Interviewer: The target is a DUF3786 domain-containing protein from Eubacteriales: MNYSAAYETSLACFQQTSIEEIAQFSGYPVLDHQIQVNFLGQQFTVEHPSGRFEPEPQLEGELPIFARILILHYLANKSPASENGKFISYKELPGGGIYIQPFTNRAIRPMIQFFGERPERLIDVAKPMGGLPAKLGDAGVTLKVFPKVPVTLVLWGADEEFSASGNILFDGSAPEFLPTEDYAVLASFVVMTLKKYGEQINSADR

The starting binder is: MKKKKKLTPDEYIKLLNKELEENGLKPEKHKVSKEIVKEFVEKMQPYLGFGLWALIDYLKDKGKIKD

The two are predicted to dock like this:
Amino acid sequence: MNYSAAYETSLACFQQTSIEEIAQFSGYPVLDHQIQVNFLGQQFTVEHPSGRFEPEPQLEGELPIFARILILHYLANKSPASENGKFISYKELPGGGIYIQPFTNRAIRPMIQFFGERPERLIDVAKPMGGLPAKLGDAGVTLKVFPKVPVTLVLWGADEEFSASGNILFDGSAPEFLPTEDYAVLASFVVMTLKKYGEQINSADR
Amino acid sequence: MKKKKKLTPDEYIKLLNKELEENGLKPEKHKVSKEIVKEFVEKMQPYLGFGLWALIDYLKDKGKIKD
């Protein structure tokens, strides 16, 4: 997929957002036009207005262009909102109902496929990404992907009647920070990153 | 992000066809209709962040486009 036009749009919005607004609304510390980002356990700076990442983050290879777009979209947000403590599903996001099937296929189903036989592995794999246990399902974990954007992954293990199931939940304030499409891209990226960390942990144990 | 210009469903179909051609993707013959695109645009257009890619993914999940 060619994300170049979307990247240029995200960079332009970031450049049009002042460094003072980024310091006010992003929840990241700012020093001398360097925004100090933690993203899934990786520490780097994003320079304003260039959009340059330093050092280049490594989440099992180069950060993909769509993840850069997500980071730039978030940094350009100008909402004063805070987490409201309500869990909402993707379907409850604005327009989420029509996109629920792509979301399920790109994020929920892979999460179940990767972790459903041993749901508690989800918590262990999420720790290096900054994940904290959540008291939901048979295993739950919350990742603060951005300072104002927690993402909660929930699994129920299989039993004698039912296969494993799961969901990915957002805070009720989520529409304030990113468009609904972005949360599908974000959730998919989080799940794929968890898979990769899970493979690394298994390899190290052997 | 700033407000995006709203496009009609017909304008979306023209842009979709151009984007598919530029990326080497092909619609399944007789499977992409105005009605599917119109419903998606009406419900999802204000909530997009990646150009046409959510529409393309939606159409792939509906079996209307091949990789």

Designer: All structures and binding outcomes here are computed predictions, and none has been measured.

Interviewer: The first round swaps Tyr47Phe in a binder loop. What does the tyrosine touch?

Designer: It rests on the target's Pro94, Gly95 and Thr180, with backbone hydrogen bonds to Thr180 and Glu181. The swap is predicted to weaken binding greatly, leaving no reliable bound structure, so it is dropped. Phenylalanine could keep those backbone bonds, so the contacts don't explain why the hydroxyl matters.

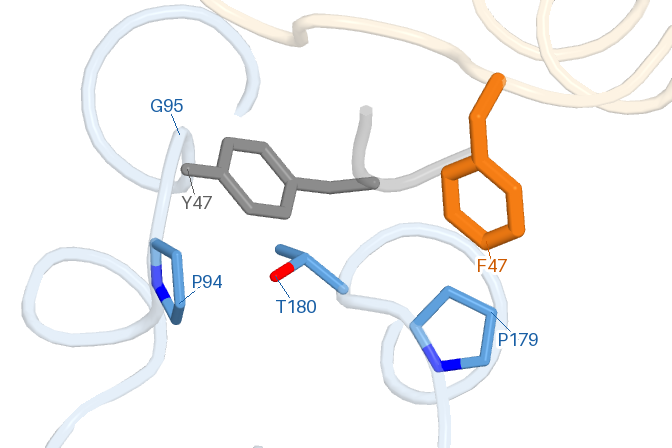
Tyr47Phe is overlaid near the target's Pro94, Gly95 and Thr180, with the old side chain gray, the new orange and target residues blue. In every panel, a dashed line is a polar contact in that particular model; some don't hold up in repeat predictions, and the text doesn't count them.

Interviewer: Next door, the binder's Leu48 lies against the target's Glu181. What about Leu48His?

Designer: Predicted binding is improved, and this becomes the parent sequence. The histidine only grazes the target's Thr9. Removing a greasy side chain from beside a carboxylate may help.

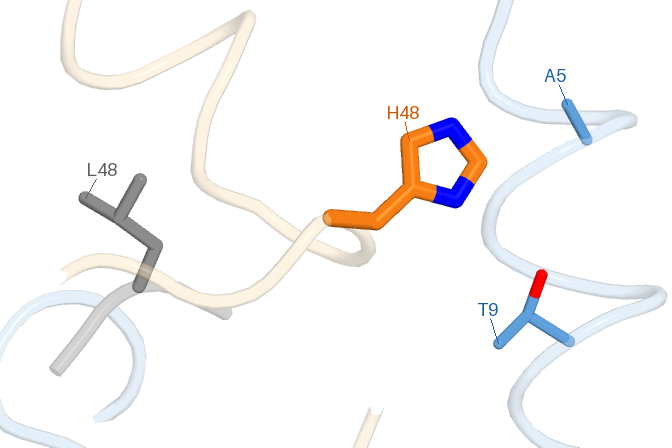
Leu48His is shown with the target's Ala5 and Thr9.

Interviewer: What does Phe50Leu do in the binder's third helix?

Designer: Phe50 nestles among the target's Tyr3, Phe66, Ile69, Leu70, His73, Glu181, Asp182 and Val185. Predicted binding is essentially unchanged, so the parent stays. Leucine still reaches Tyr3, Ile69, Asp182 and Val185, suggesting that a smaller hydrophobic group can serve this pocket.

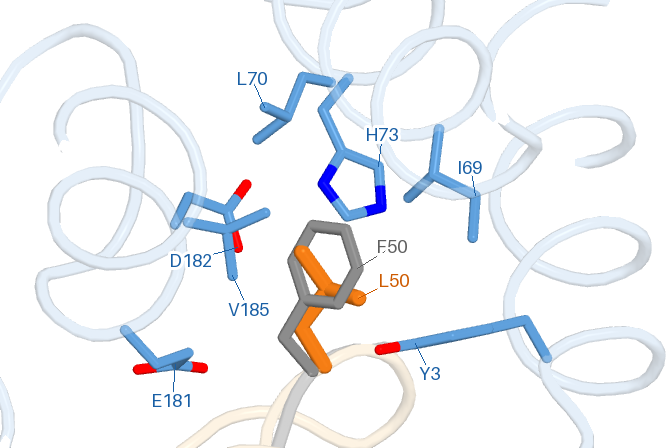
Phe50Leu is shown among the target's Tyr3, Ile69, Leu70, His73, Asp182 and Val185.

Interviewer: And Phe40Leu, in the second helix, where the ring meets the target's Tyr99?

Designer: That variant is predicted to bind far more weakly and is discarded. No dependable placement emerges. The ring may be needed to cover Tyr99 or to brace the binder's own helices.

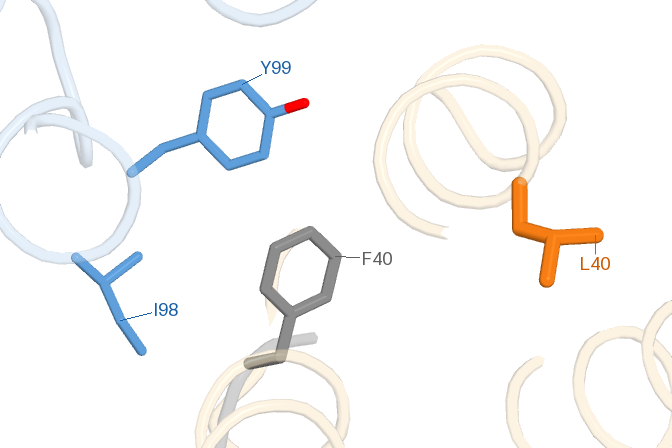
Phe40Leu is overlaid beside the target's Ile98 and Tyr99.

Interviewer: The next round pairs Met1Leu at the binder's tip with Asn23Phe in its first helix.

Designer: The binder's Met1 brushes the target's Gln16, and Asn23 brushes the target's own Met1. Together the swaps are predicted to diminish binding sharply, so neither is kept. The complex becomes uncertain, and such faint original contacts explain little.

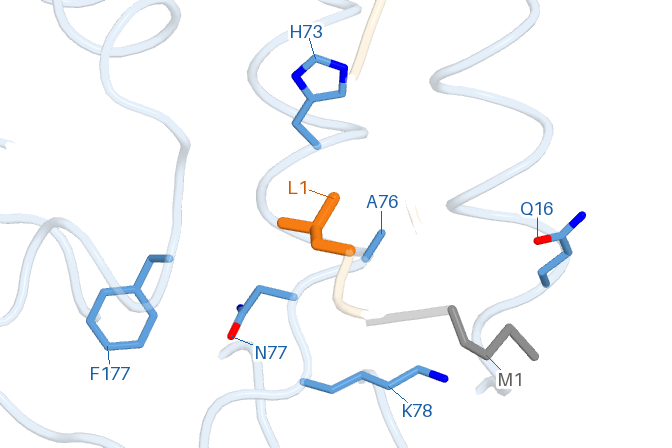
Met1Leu is overlaid near the target's Gln16, His73 and Phe177.

Interviewer: How about Glu22Asp with Phe50Arg?

Designer: The binder's Glu22, in the first helix, has no lasting target contact, while Phe50 fills its pocket. Predicted binding is drastically reduced, with no convincing complex, and the parent stands. Burying a charge among hydrophobic residues is the likelier cause, though the pairing leaves that open.

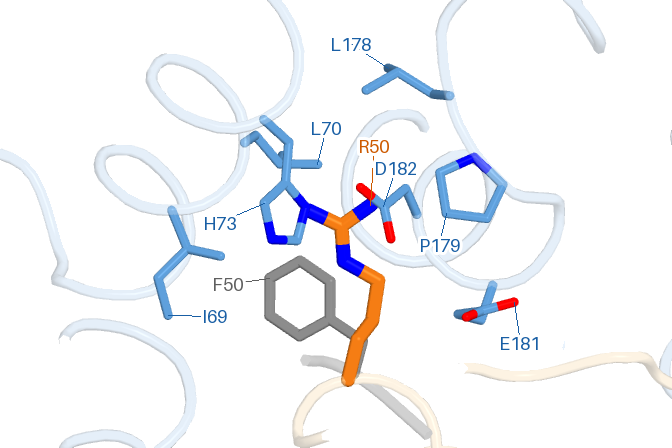
Phe50Arg is overlaid near the target's Ile69, Leu70, His73 and Asp182.

Interviewer: Glu19, also in the first helix, leans on the target's Met1. Does Glu19Arg matter?

Designer: Predicted binding stays about level, and the swap is not adopted. Arginine lightly touches the target's Met1 and Asn2, so charge seems unimportant at this edge.

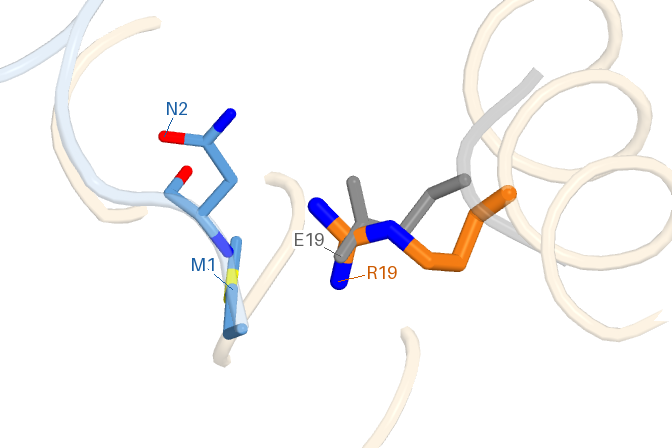
Glu19Arg is shown beside the target's Met1 and Asn2.

Interviewer: What happens with Phe50Tyr, back in the pocket lined by the target's Phe66, Ile69 and Leu70?

Designer: It is predicted to weaken binding greatly, so phenylalanine stays. Tyrosine hydrogen-bonds to the backbone of Phe66 but loses Leu70. That bond probably fails to repay the cost of squeezing in a hydroxyl and stripping away its water.

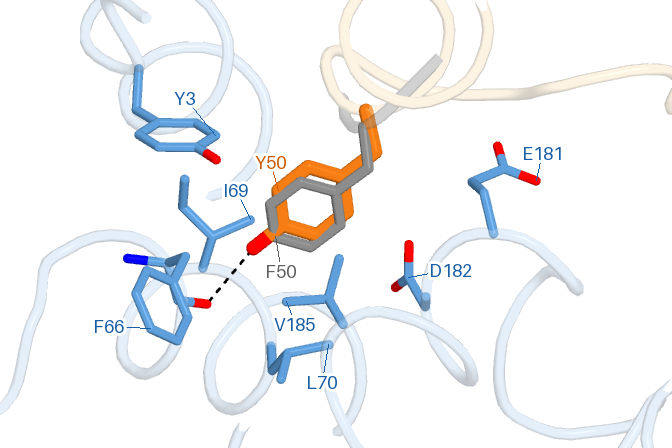
Phe50Tyr is shown among the target's Phe66, Ile69, Leu70 and Val185.

Interviewer: And Glu39Met, where the second helix touches the target's Ile98?

Designer: There is no real change in predicted binding, and the parent is retained. Methionine meets Ile98 too, and the binder's Leu52 picks up the target's Met1. The glutamate's carbon chain may already supply enough contact.

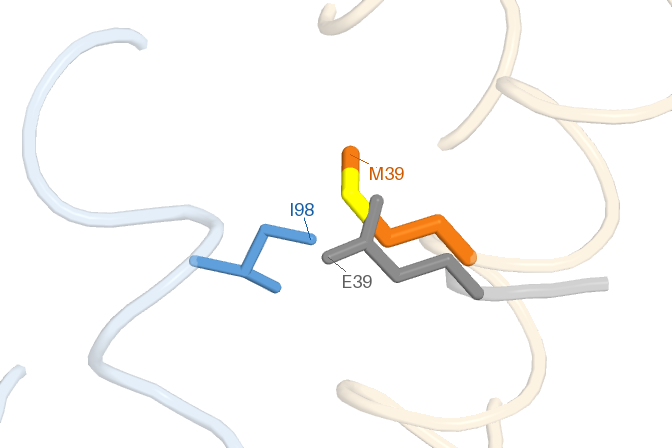
Glu39Met is shown next to the target's Ile98.

Interviewer: What about Trp53Phe in the third helix?

Designer: Trp53 hydrogen-bonds to the target's Tyr3 and lies against it, Ala184 and Val185. Predicted binding is about the same, so the swap is left out. Phenylalanine settles on the target's Met1, Asn2 and Tyr3, while the binder's Glu19 bonds to Asn2's backbone. Tryptophan's own hydrogen bond appears dispensable.

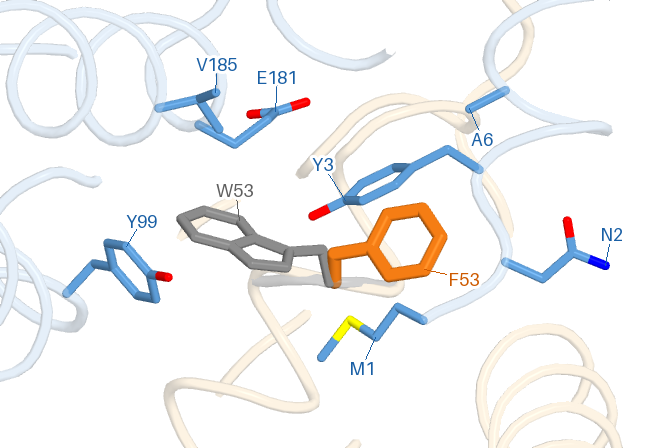
Trp53Phe is shown near the target's Met1, Asn2, Tyr3 and Val185.

Interviewer: Now Lys4Phe comes with Trp53Leu.

Designer: Lys4, in the binder's opening loop, touches the target's His73, and Trp53 sits on Tyr3, Ala184 and Val185. The pair is predicted to strengthen binding, and both swaps enter the parent sequence. Phe4 spans the target's Cys13 and His73, Leu53 touches only the target's Met1, and the binder's Glu39 leaves Ile98. New hydrophobic packing or relief of crowding could be responsible, but neither swap is isolated.

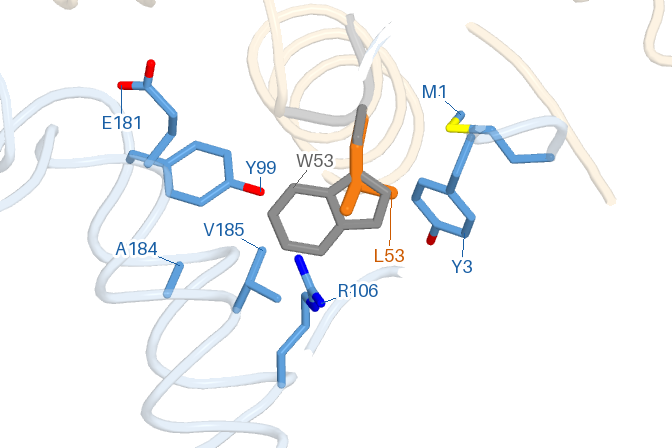
Trp53Leu is shown near the target's Met1, Tyr3, Ala184 and Val185.

Interviewer: On that parent, what do Glu19Asn and Ala54Ser do?

Designer: Glu19 touches the target's Met1, and Ala54, in the third helix, sits against its Tyr99. This variant is predicted to bind more weakly and is set aside. Both contacts persist. Serine may be too polar for a snug spot, though asparagine could contribute.

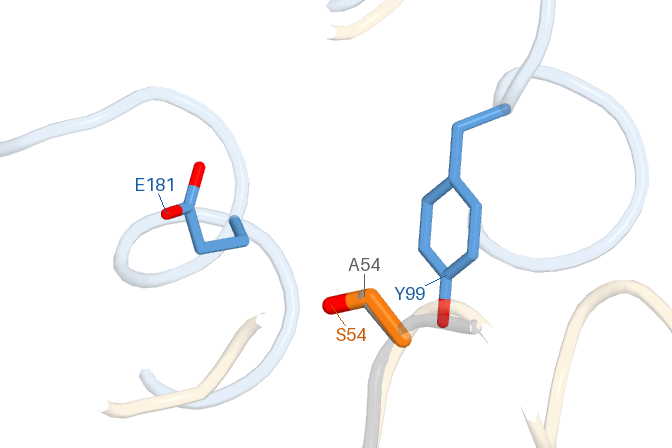
Ala54Ser is shown with the target's Tyr99 and Glu181.

Interviewer: And Ala54Glu alone, against that same Tyr99?

Designer: Predicted binding is severely reduced, so alanine remains. No trustworthy complex forms in the model. Glutamate is probably too large here, and it brings negative charge near the target's Glu181.

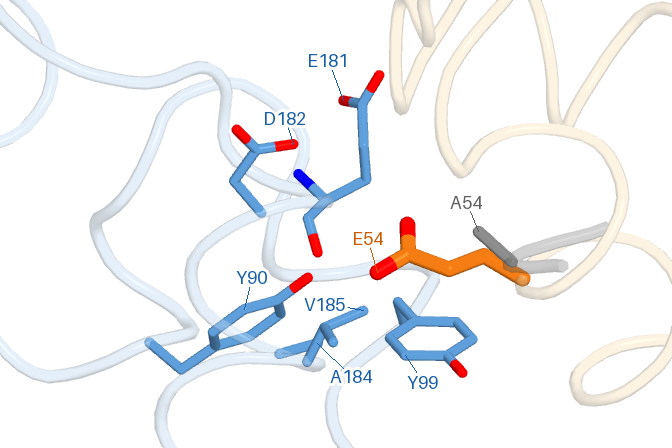
Ala54Glu is shown near the target's Tyr99, Glu181 and Asp182.

Interviewer: What follows from Phe4Asn with Tyr58Asn?

Designer: Phe4 covers the target's Cys13 and His73, while Tyr58, in the third helix, covers Ile98 and Tyr99. The swaps are predicted to diminish binding heavily and are dropped. The binder has no clear docking position, plausibly because small polar groups cannot replace the rings' packing. Either loss might dominate.

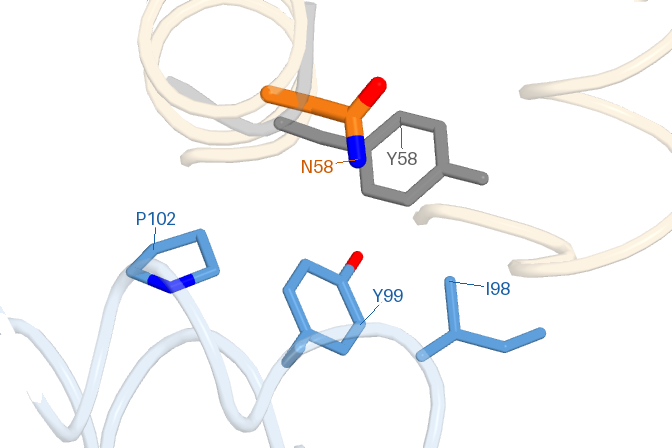
Tyr58Asn is shown near the target's Ile98, Tyr99 and Pro102.

Interviewer: Lys43, in the second helix, rests on the target's Ile98. What does Lys43Glu change?

Designer: Predicted binding is effectively unchanged, and the parent holds. Glutamate keeps that contact, and the binder's Lys3 gains a hydrogen bond to the backbone of the target's Gln16. Ile98 probably senses the carbon chain more than the charge.

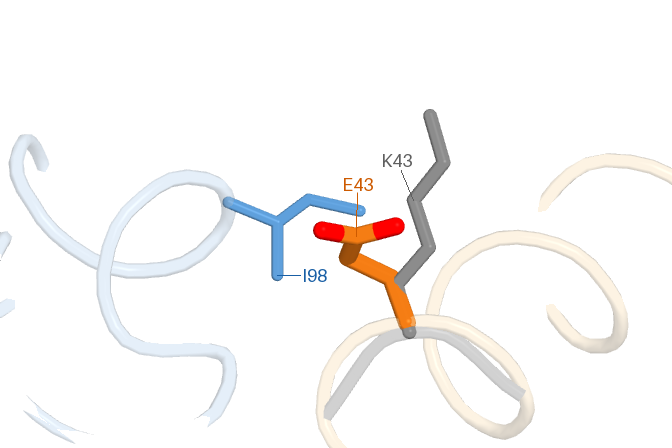
Lys43Glu is shown beside the target's Ile98.

Interviewer: Suppose Lys43Glu is combined with Glu19Tyr.

Designer: The original residues touch the target's Ile98 and Met1, respectively. Predicted binding again holds steady, and neither swap is carried forward. The replacements keep the same partners, which suggests both positions are tolerant.

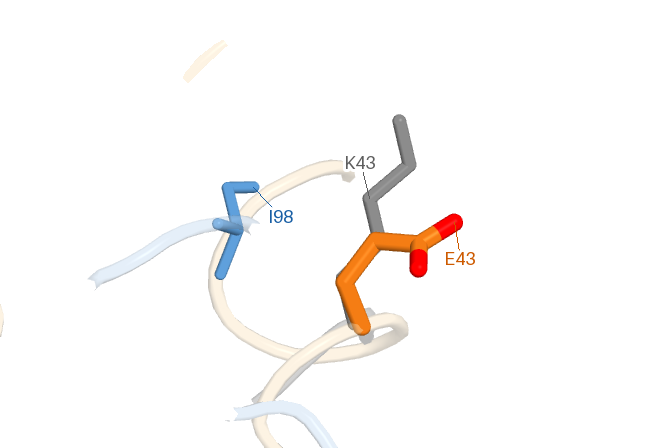
Lys43Glu is shown with the target's Ile98.

Interviewer: What about Phe50Tyr together with Leu53Met?

Designer: Phe50 occupies its pocket, and Leu53 touches the target's Met1. The combination is predicted to weaken binding, so it is passed over. Tyrosine again bonds to the backbone of the target's Phe66, this time keeping Leu70, and methionine adds Val185. The buried hydroxyl remains the likely burden. The drop is milder than with tyrosine alone, but the parent also differs, so methionine cannot take the credit.

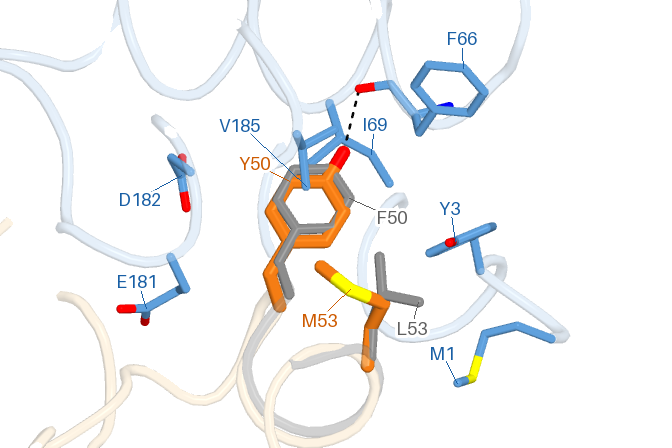
Phe50Tyr and Leu53Met are shown with the target's Met1, Tyr3, Phe66, Ile69 and Val185.

Interviewer: And Met1Glu? The binder's Met1 now lies on the target's Leu178 and Pro179.

Designer: Predicted binding hardly moves, and the parent is kept. Glutamate finds no stable partner, suggesting that this tip contributes little.

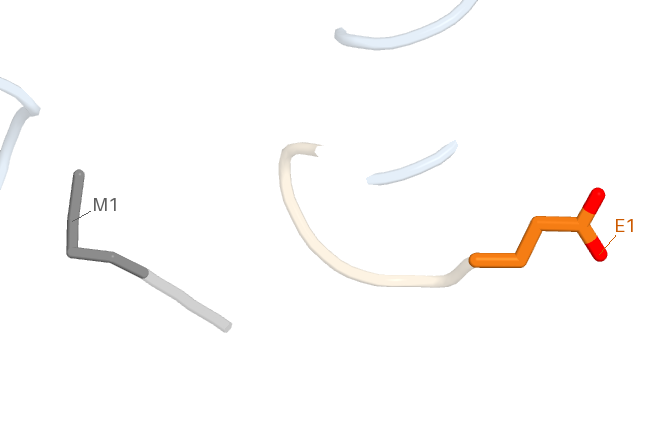
Met1Glu is shown with no target residue close enough to draw.

Interviewer: Which design comes out best overall?

Designer: The one carrying Lys4Phe, Leu48His and Trp53Leu, which is predicted to bind far more tightly than the start, with a confidently modelled interface: MKKFKKLTPDEYIKLLNKELEENGLKPEKHKVSKEIVKEFVEKMQPYHGFGLLALIDYLKDKGKIKD

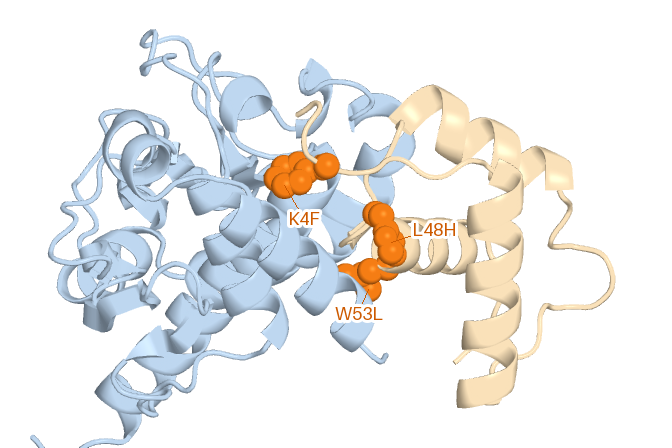
The final complex shows the target in pale blue, the binder in pale orange and the changed side chains as orange spheres.

Interviewer: So what does this target want from a binder?

Designer: The predictions favor a hydrophobic residue, phenylalanine or leucine, at binder position 50, in the pocket around the target's Phe66, Ile69 and Val185. Beside the target's Ile98 and Tyr99, they favor Phe40, a small Ala54 and probably the ring of Tyr58. The binder's Asp57 also hydrogen-bonds to Tyr99 and forms a salt bridge with the target's Arg106, though no swap probes it.

In the binder's central loop, they favor keeping Tyr47, whose backbone bonds to the target's Glu181, and choosing histidine over leucine at 48. Phe4, against the target's Cys13 and His73, is favored as a pair with Leu53. Binder positions 1, 19, 39 and 43 look more forgiving.

The things to avoid are a hydroxyl or, probably, a charge at 50, bulk or negative charge at 54, leucine at 40 and phenylalanine at 47. An added hydrogen bond need not improve predicted binding when it means burying a polar group.